A nanobody against adenylate kinase, one mutant at a time

The target is adenylate kinase from Hyphomicrobiales, an enzyme that transfers phosphate between adenine nucleotides.

Target sequence: MRLVLLGAPGAGKGTQADAISKRYCVPHLSTGDILRAEVRSETKLGLAIRSTIDSGKLVPDDVIADVVAQRLLQGDAARGFILDGFPRSVPQARWLDGLLSDDRIDAVVELVVDEAVVLARVINRARLARENATDVRKDDDVETMRVRLEAYKVATLPLSAYYERQGLLHRIDGMMAVDRVTAEIFKAADATMRGRPVDAC

Starting nanobody: EVQLVESGGGLVQPGGSLRLSCAASGRTIEGFDTGWFRQAPGQEREFVALIQGGGGGTDYSDSAKGRFTISRDNAKNTVYLQMNSLKPEDTGVYFCAADNFWLEDEVYWGQGTQVTVSS

Predicted complex (target, then binder):
């Protein structure tokens, strides 16, 4: 199973990624984790990325694509993966399609959210953290979440259209109960397997 | 780190124009999603406009569409908000924010610039 996961910050992607990873025996590959692992490995790409970051410069898109390509070549991704945070643009999506060639993306799942509900969830987590004398995460700041929700909207519209035109996009109501969201994801993903067996982990 | 400094605010009459600047230092913000948010006294901070990093798309609030334009000059490491046909309702402190989605960095905020629209 080769899956791209789309969803706003706070949509519960991590929970769903864990469930998908267990069902289809594929790794969850977040862009941030991929970049950090490449830097830690001290490969040619990792050293270039570290140098760029240390100088205060933006990591170029072609470098990010190379990092993703290197990660997808590793043995644990050979049978599939869940990509989270990449692609972020239509040019990156086209590049990914070319990289995968015959091992095409099977499905793109978009977790659709209500912004007001997401913001309410952030407010509640911050309140609970304060009541339990734990640190309030930066991700639980309402104003930070507003920025990230707007950024997500700008990025998602053309990318969703790209995958929808290919018949790969599955929009799932992310506001349902967690187990109902999981069931809908599995229904959509199982249909794309077209009778291919899901190996036991 | 990224530091953001807004400028270009001031007092303007209704129907007037202002151009806000968000100058970044410490890192280039070309790849950052950068936006403008505003806060009127006693109100919550609200979205105005955002430009996606890497030469991507833009988005505007309903109140900004058709009157405001966000743009970026990568050579100056600066994001602009051109505000035309200003109304008293546009009065508030305008904040610049930058978010680097790729590295999941902290969202960076400027200290704000005052815009006042009154006769």
């Amino acid at each position: 199973m080769r899956l791209v996961l789309l969803g706003a910050p706070g949509a519960g992607k991590g929970t769903q990624a864990d469930a998908i990873s267990k069902r289809y025996c594929v790794p969850h590959l977040s862009t941030g984790d991929i970049l950090r692992a490449e830097v830690r490995s001290e490969t040619k790409l990792g050293l270039a990325i570290r140098s760029t970051i240390d100088s205060g410069k933006l990591v170029p898109d072609d470098v990010i694509a190379d990092v993703v390509a290197q990660r997808l070549l590793q043995g644990d991704a050979a049978r599939g993966f869940i990509l989270d945070g990449f692609p972020r643009s239509v040019p990156q999506a086209r590049w990914l399609d070319g990289l995968l060639s015959d091992d095409r993306i099977d499905a793109v799942v978009e977790l659709v959210v209500d912004e007001a509900v997401v913001l309410a969830r952030v407010i509640n987590r911050a309140r609970l953290a304060r009541e339990n004398a734990t640190d309030v995460r930066k991700d639980d700041d309402v104003e930070t979440m507003r920025v990230r929700l707007e950024a997500y909207k700008v990025a998602t519209l053309p990318l969703s259209a790209y995958y929808e035109r290919q018949g790969l996009l599955h929009r799932i109501d992310g506001m349902m109960a967690v187990d109902r969201v999981t069931a809908e994801i599995f229904k959509a993903a199982d249909a794309t397997m077209r009778g291919r067996p899901v190996d036991a982990c | 780190e990224v530091q953001l400094v807004e400028s270009g605010g001031g007092l303007v009459q209704p129907g007037g124009s202002l151009r806000l600047s968000c100058a970044a230092s410490g890192r280039t913000i070309e790849g950052f999603d950068t936006g403008w948010f505003r806060q009127a006294p006693g109100q919550e901070r609200e979205f105005v406009a955002l430009i996606q990093g890497g030469g991507g798309g833009t988005d505007y609030s309903d109140s900004a569409k058709g009157r405001f334009t966000i743009s970026r000059d990568n050579a100056k490491n600066t994001v602009y908000l051109q505000m035309n046909s200003l109304k008293p309702e546009d009065t508030g402190v305008y904040f610049c924010a930058a978010d680097n989605f790729w590295l999941e960095d902290e969202v960076y905020w400027g200290q704000g610039t005052q815009v006042t629209v009154s006769s």

The site includes helical target residues around 32–36, 53–55 and 138–158, with loop residues 56–59 and Arg88. Numbering is sequential along each chain, not an antibody scheme. Every structure and every change in binding here is computed, not measured.

Each mutant is made from the reference, the best design so far, and its substitutions are kept only if it becomes the new reference. The first reference is the starting nanobody, which has no reliable placement on the target.

Q: What would you expect Gln52Tyr, in CDR2, to do to predicted binding?

A: It weakens it. The mutant has no dependable pose either, so contacts cannot say why.

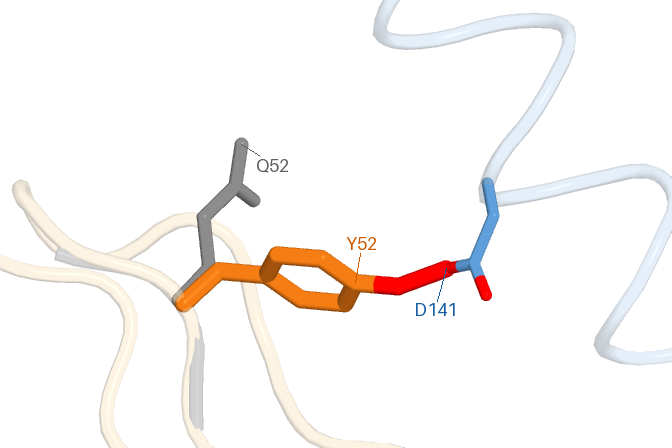
Gln52Tyr near target Asp141, with the old binder laid onto the new pose, the old side chain gray, the new orange and target residues blue. In every panel, a dashed line is a polar contact in that particular model; the text goes by what most predictions agree on, which may be fewer bonds.

Q: Do Ala97Val and Val107Glu, both in CDR3, leave predicted binding unchanged?

A: No, it goes down. The binder remains unplaced, and neither substitution can be singled out.

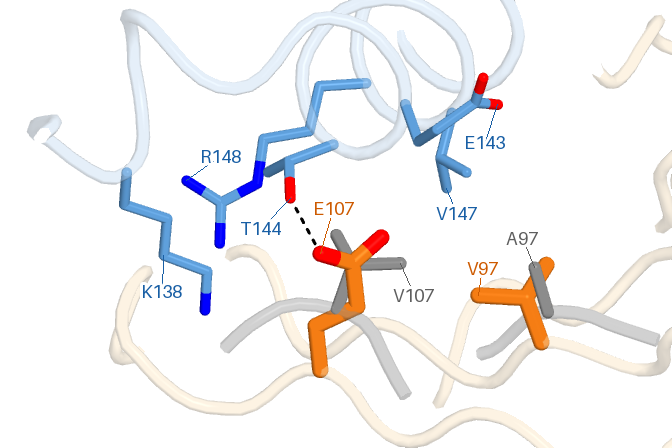
Ala97Val and Val107Glu with target Lys138, Thr144 and Val147.

Q: How does Leu103Phe, also in CDR3, look for binding?

A: Promising: predicted binding improves, and this becomes the reference. A credible pose appears, with Phe103 against target Arg36 and Ile53. The broad ring probably anchors the loop on their nonpolar carbons.

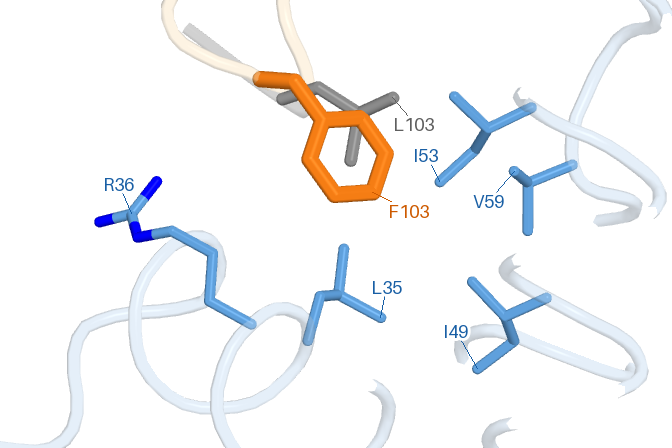
Leu103Phe with target Leu35, Arg36 and Ile53.

Q: Gly31 in CDR1 grazes target Leu58, and Glu104 in CDR3 grazes target Arg36 and Lys138. Following Gly31Tyr and Glu104Asp, how does the binder compare with the reference?

A: It is predicted to bind far worse, and its placement becomes uncertain. A ring may not fit where glycine sat, or the shorter acid may be responsible.

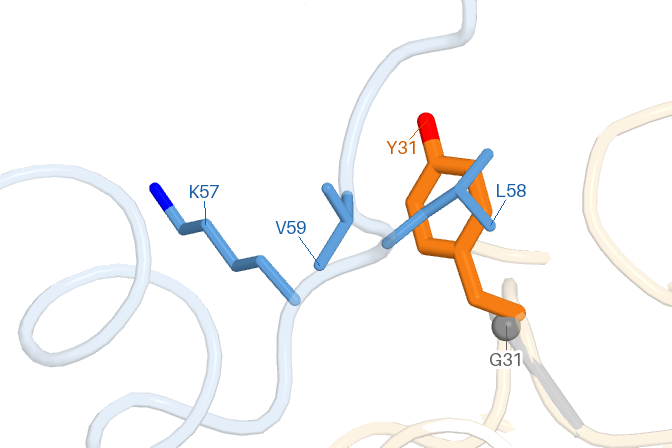
Gly31Tyr, laid onto the earlier pose, with target Lys57, Leu58 and Val59.

Q: Trp102 in CDR3 rests against target Thr31, Leu35 and Ile64. With Trp102Tyr, does predicted binding drop?

A: No, it holds about steady, and the reference stays. Tyrosine meets the same residues, so a smaller aromatic seems sufficient.

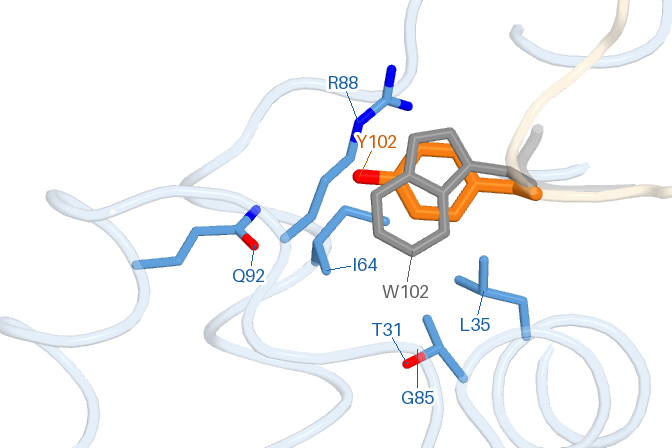
Trp102Tyr with target Thr31, Leu35 and Ile64.

Q: Thr28 in CDR1 lies against target Gly56, and Phe101 in CDR3 against target Arg88. What should Thr28Asn and Phe101Val do to binding?

A: They are predicted to weaken it, leaving no reliable pose. Valine may cover the arginine poorly, though Asn28 could also matter.

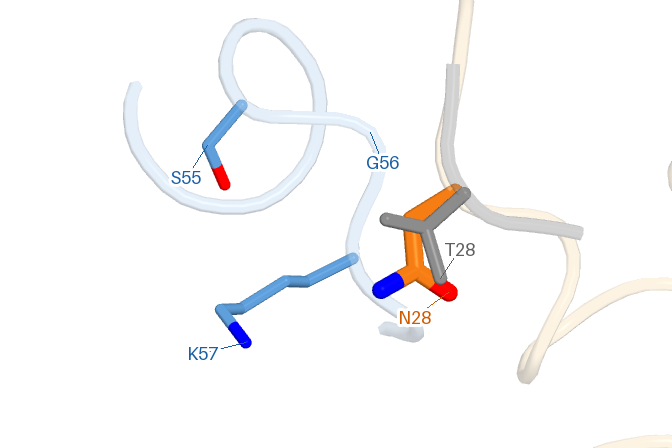
Thr28Asn with target Ser55, Gly56 and Lys57.

Q: In CDR3, Ala97 brushes target Val147, and Asp99 forms a salt bridge with target Arg148. Do Ala97Val and Asp99Ser leave predicted binding unchanged?

A: Yes, roughly, so neither is kept. Val97 packs against target Val147, while Ser99 gives up the bridge. Binder Asp33 also loses its bridge to target Arg88, but new CDR1 hydrogen bonds and a bridge from binder Asp59 to target Lys153 may compensate.

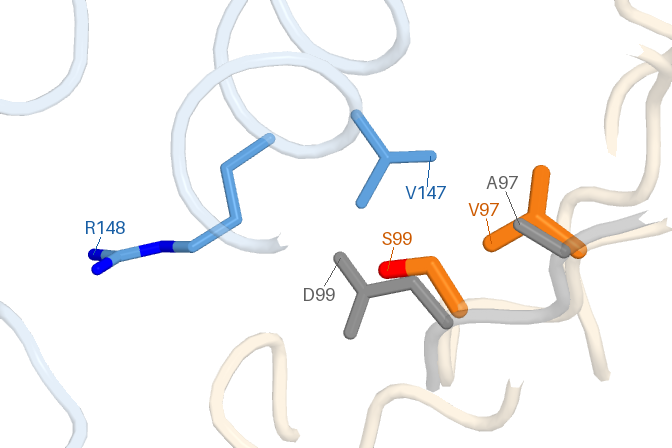
Ala97Val and Asp99Ser with target Val147 and Arg148.

Q: Thr28 contacts target Gly56, and the backbone of Asp105 in CDR3 hydrogen-bonds to target Arg148. How do Thr28Asp and Asp105Phe look?

A: Poor: predicted binding deteriorates sharply, and the pose is no longer trustworthy. Removing an acid near a basic patch could hurt, as could adding one at 28.

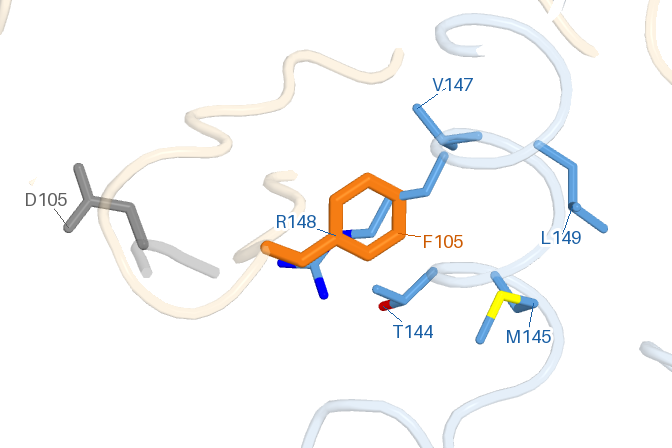
Asp105Phe, laid onto the earlier pose, with target Thr144, Val147 and Arg148.

Q: Trp102 contacts target Thr31, Leu35 and Ile64, while Val107 sits on target Thr144 and Val147. Following Trp102Tyr and Val107Leu, how does the binder compare?

A: It is predicted to bind better and becomes the reference. Leu107 keeps the same partners, while Tyr102 also reaches target Arg88 and hydrogen-bonds to target Gln92. Since Trp102Tyr alone was neutral, the gain probably comes from leucine's fuller packing or from the combination.

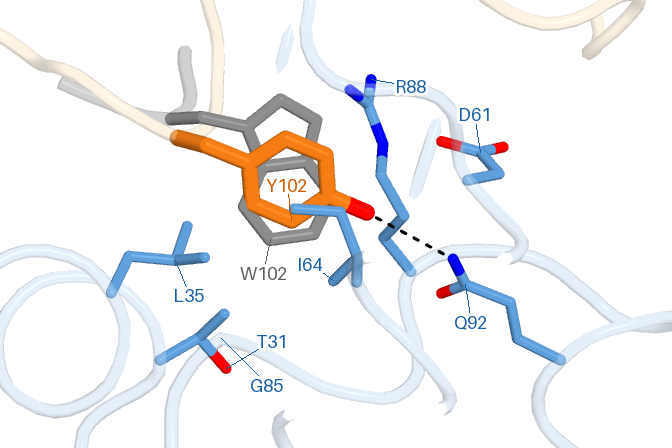
Trp102Tyr with target Leu35, Arg88 and Gln92.

Q: Asp59 in CDR2 bridges to target Lys153 beside target Glu150 and Val154, and Glu104's backbone bonds to target Arg148. With Asp59Glu and Glu104Gln, does predicted binding drop?

A: Yes, steeply. Glu59 loses the bridge yet stays near the like-charged target Glu150, and binder Tyr102 loses its hydrogen bond. Gln104 keeps the backbone bond but sheds its charge, so either substitution may contribute.

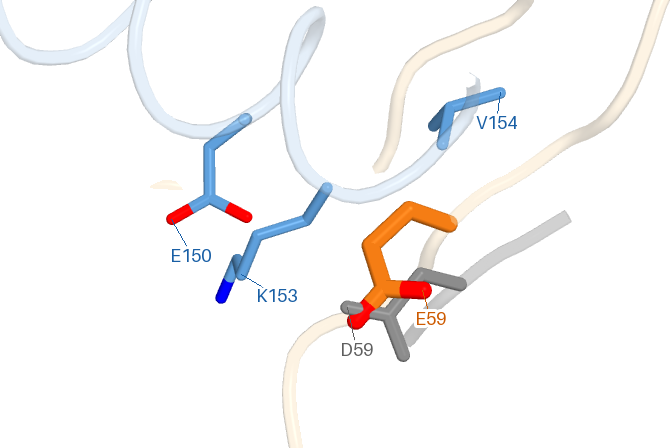
Asp59Glu with target Glu150, Lys153 and Val154.

Q: Asp33 in CDR1 pairs with target Arg88 and touches target Ala151. What would you expect from Asp33Asn?

A: Weaker predicted binding. The neutral amide keeps the alanine contact but loses the salt bridge. That may matter, although neighboring contacts also rearrange, and an earlier mutant lost this bridge at no net cost.

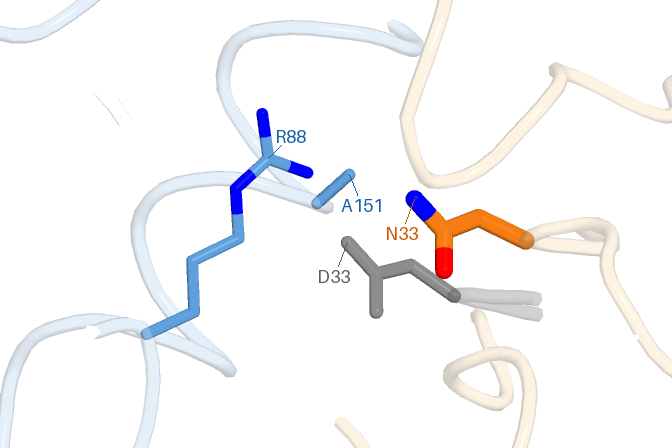
Asp33Asn with target Arg88 and Ala151.

Q: Asp99 bridges to target Arg148, and Phe101 lies on target Gly85 and Arg88. Do Asp99Ser and Phe101Arg leave predicted binding unchanged?

A: Yes, nearly, and the reference stays. Ser99 drops its bridge. Arg101 gains one with target Asp61 and a backbone bond to target Arg88, but brings like charges together there. The effects may cancel.

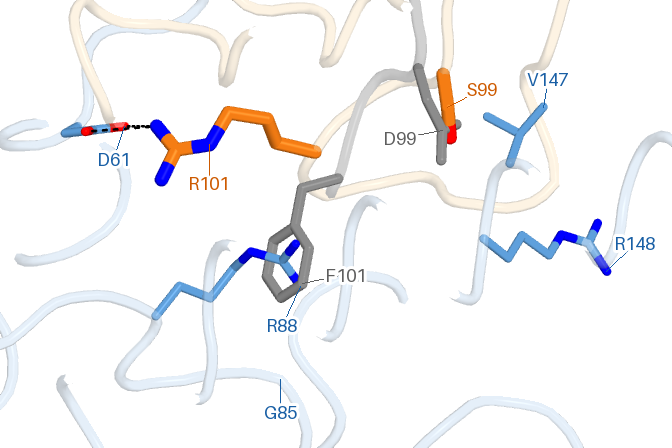
Asp99Ser and Phe101Arg with target Asp61, Arg88 and Arg148.

Q: Arg27 in CDR1 rests on target Gly56 and hydrogen-bonds to its backbone. How does Arg27Leu look?

A: Poor: predicted binding declines. Leu27 makes no lasting contact, probably because it is shorter and its side chain cannot donate hydrogen bonds.

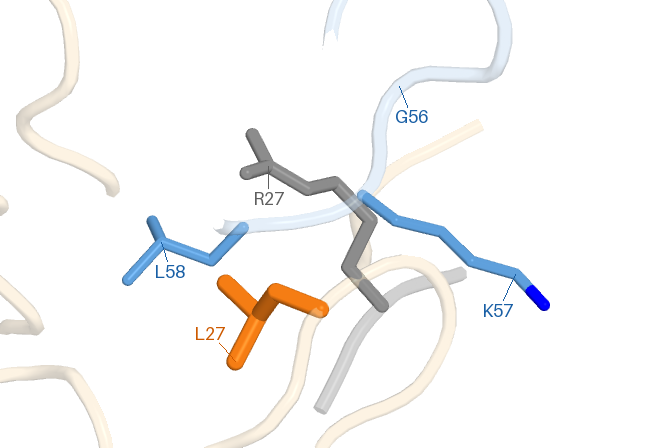
Arg27Leu with target Gly56, Lys57 and Leu58.

Q: Gln52 bonds to the backbone of target Arg88 and touches target Val154 and Ala155, while Phe101 covers target Gly85 and Arg88. Following Gln52Asp and Phe101Tyr, how does the binder compare?

A: It is predicted to bind far worse, with no settled pose. Aspartate may be too short and too charged for this partly nonpolar spot, but this mutant cannot separate the two substitutions.

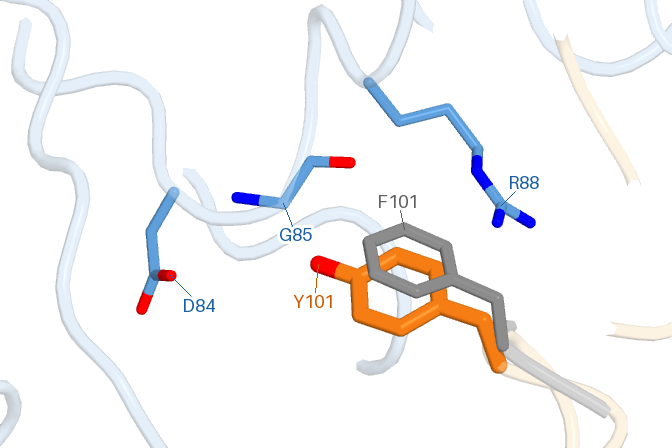
Phe101Tyr, laid onto the earlier pose, with target Asp84, Gly85 and Arg88.

Q: Asp99 still bridges to target Arg148, and Phe101 still covers target Gly85 and Arg88. With Asp99Leu and Phe101Tyr, does predicted binding drop?

A: No, it climbs, giving a new reference. Leu99 packs against target Val147 and Arg148, suggesting that nonpolar contact can replace the bridge. Tyr101 meets target Leu58 and Arg88, bonding to the latter through its own backbone. The credit cannot be divided, but tyrosine's acceptance here points to Asp52 as the previous mutant's problem.

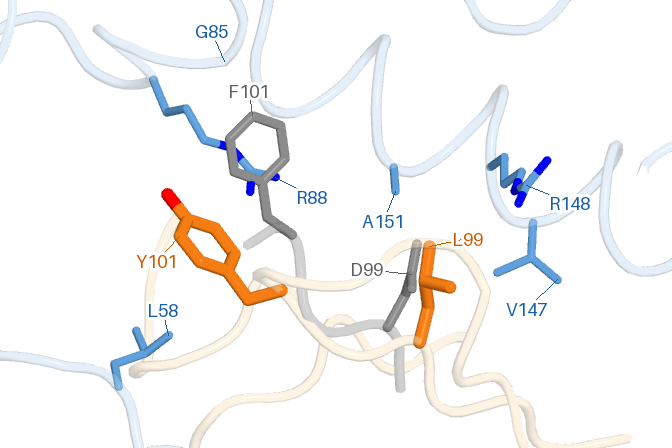
Asp99Leu and Phe101Tyr with target Leu58, Arg88, Val147 and Arg148.

Q: Leu99 lies on target Val147 and Arg148, and Phe103 on target Ile53. What should Leu99Glu and Phe103Thr do?

A: They greatly weaken predicted binding, and the pose becomes unreliable. Since position 99 has accepted an acid before, losing the ring at 103 seems the likelier cause.

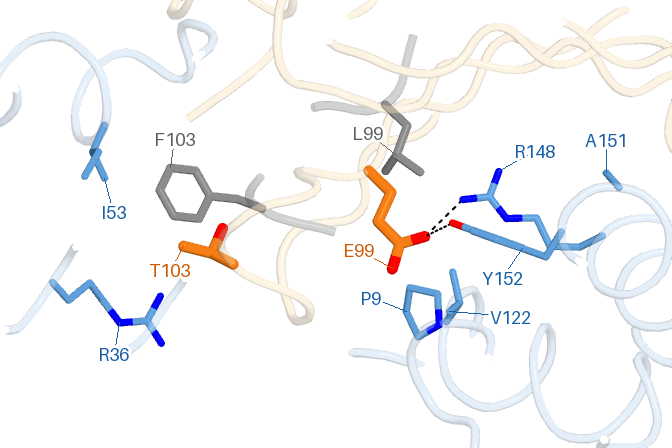
Leu99Glu and Phe103Thr with target Arg36, Ile53 and Arg148.

Q: Thr28 shares a backbone hydrogen bond with target Ser55 and touches target Gly56 and Lys57, while Gly57 in CDR2 skims target Val154. Do Thr28Ser and Gly57Leu leave predicted binding unchanged?

A: No, it goes up, and both are kept. Ser28 retains the bond and the glycine contact, and Leu57 packs against target Val154. That added nonpolar contact is a plausible but unisolated cause.

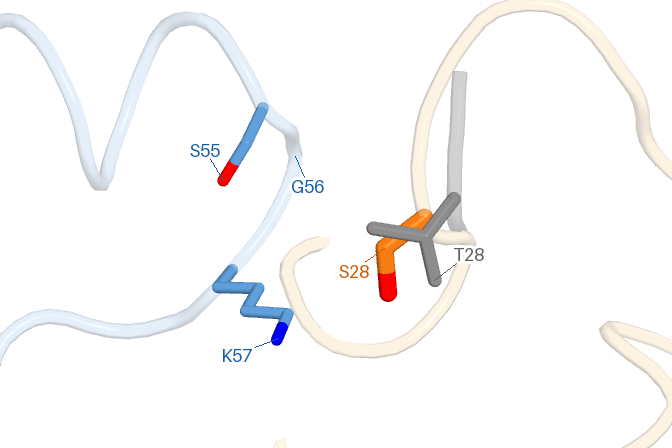
Thr28Ser with target Ser55, Gly56 and Lys57.

This mutant is the best overall, with a confident modelled interface and far better predicted binding than the start. It carries Thr28Ser, Gly57Leu, Asp99Leu, Phe101Tyr, Trp102Tyr, Leu103Phe and Val107Leu.

Final nanobody: EVQLVESGGGLVQPGGSLRLSCAASGRSIEGFDTGWFRQAPGQEREFVALIQGGGGLTDYSDSAKGRFTISRDNAKNTVYLQMNSLKPEDTGVYFCAALNYYFEDELYWGQGTQVTVSS

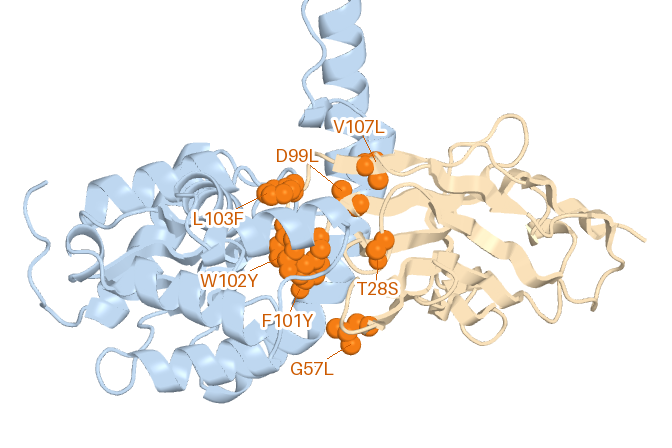
The final complex, with the target pale blue, the binder pale orange and side chains that differ from the start as orange spheres.

The predictions favor an aromatic CDR3: Phe103 against target Arg36 and Ile53, Tyr102 against target Leu35, Leu58 and Val59, and Tyr101 beside target Arg88. Along the target helix bearing Thr144, Val147 and Val154, they favor nonpolar side chains, with leucines at binder positions 107, 99 and 57 and support from framework Phe37 and Trp109. Polar contacts complete the interface: binder Arg27 donates hydrogen bonds to the backbone of target Ile53 and Asp54, binder Ser28 and Gly31 bond to target Ser55 and Gly56 backbone to backbone, and binder Asp105 pairs with target Lys138.

The predictions disfavor leucine at binder position 27, asparagine at 33 and, less directly, aspartate at 52 or threonine at 103. Bulk at 31 and changes to the acids at 59, 104 and 105 also warrant caution, though each was tested only alongside another substitution.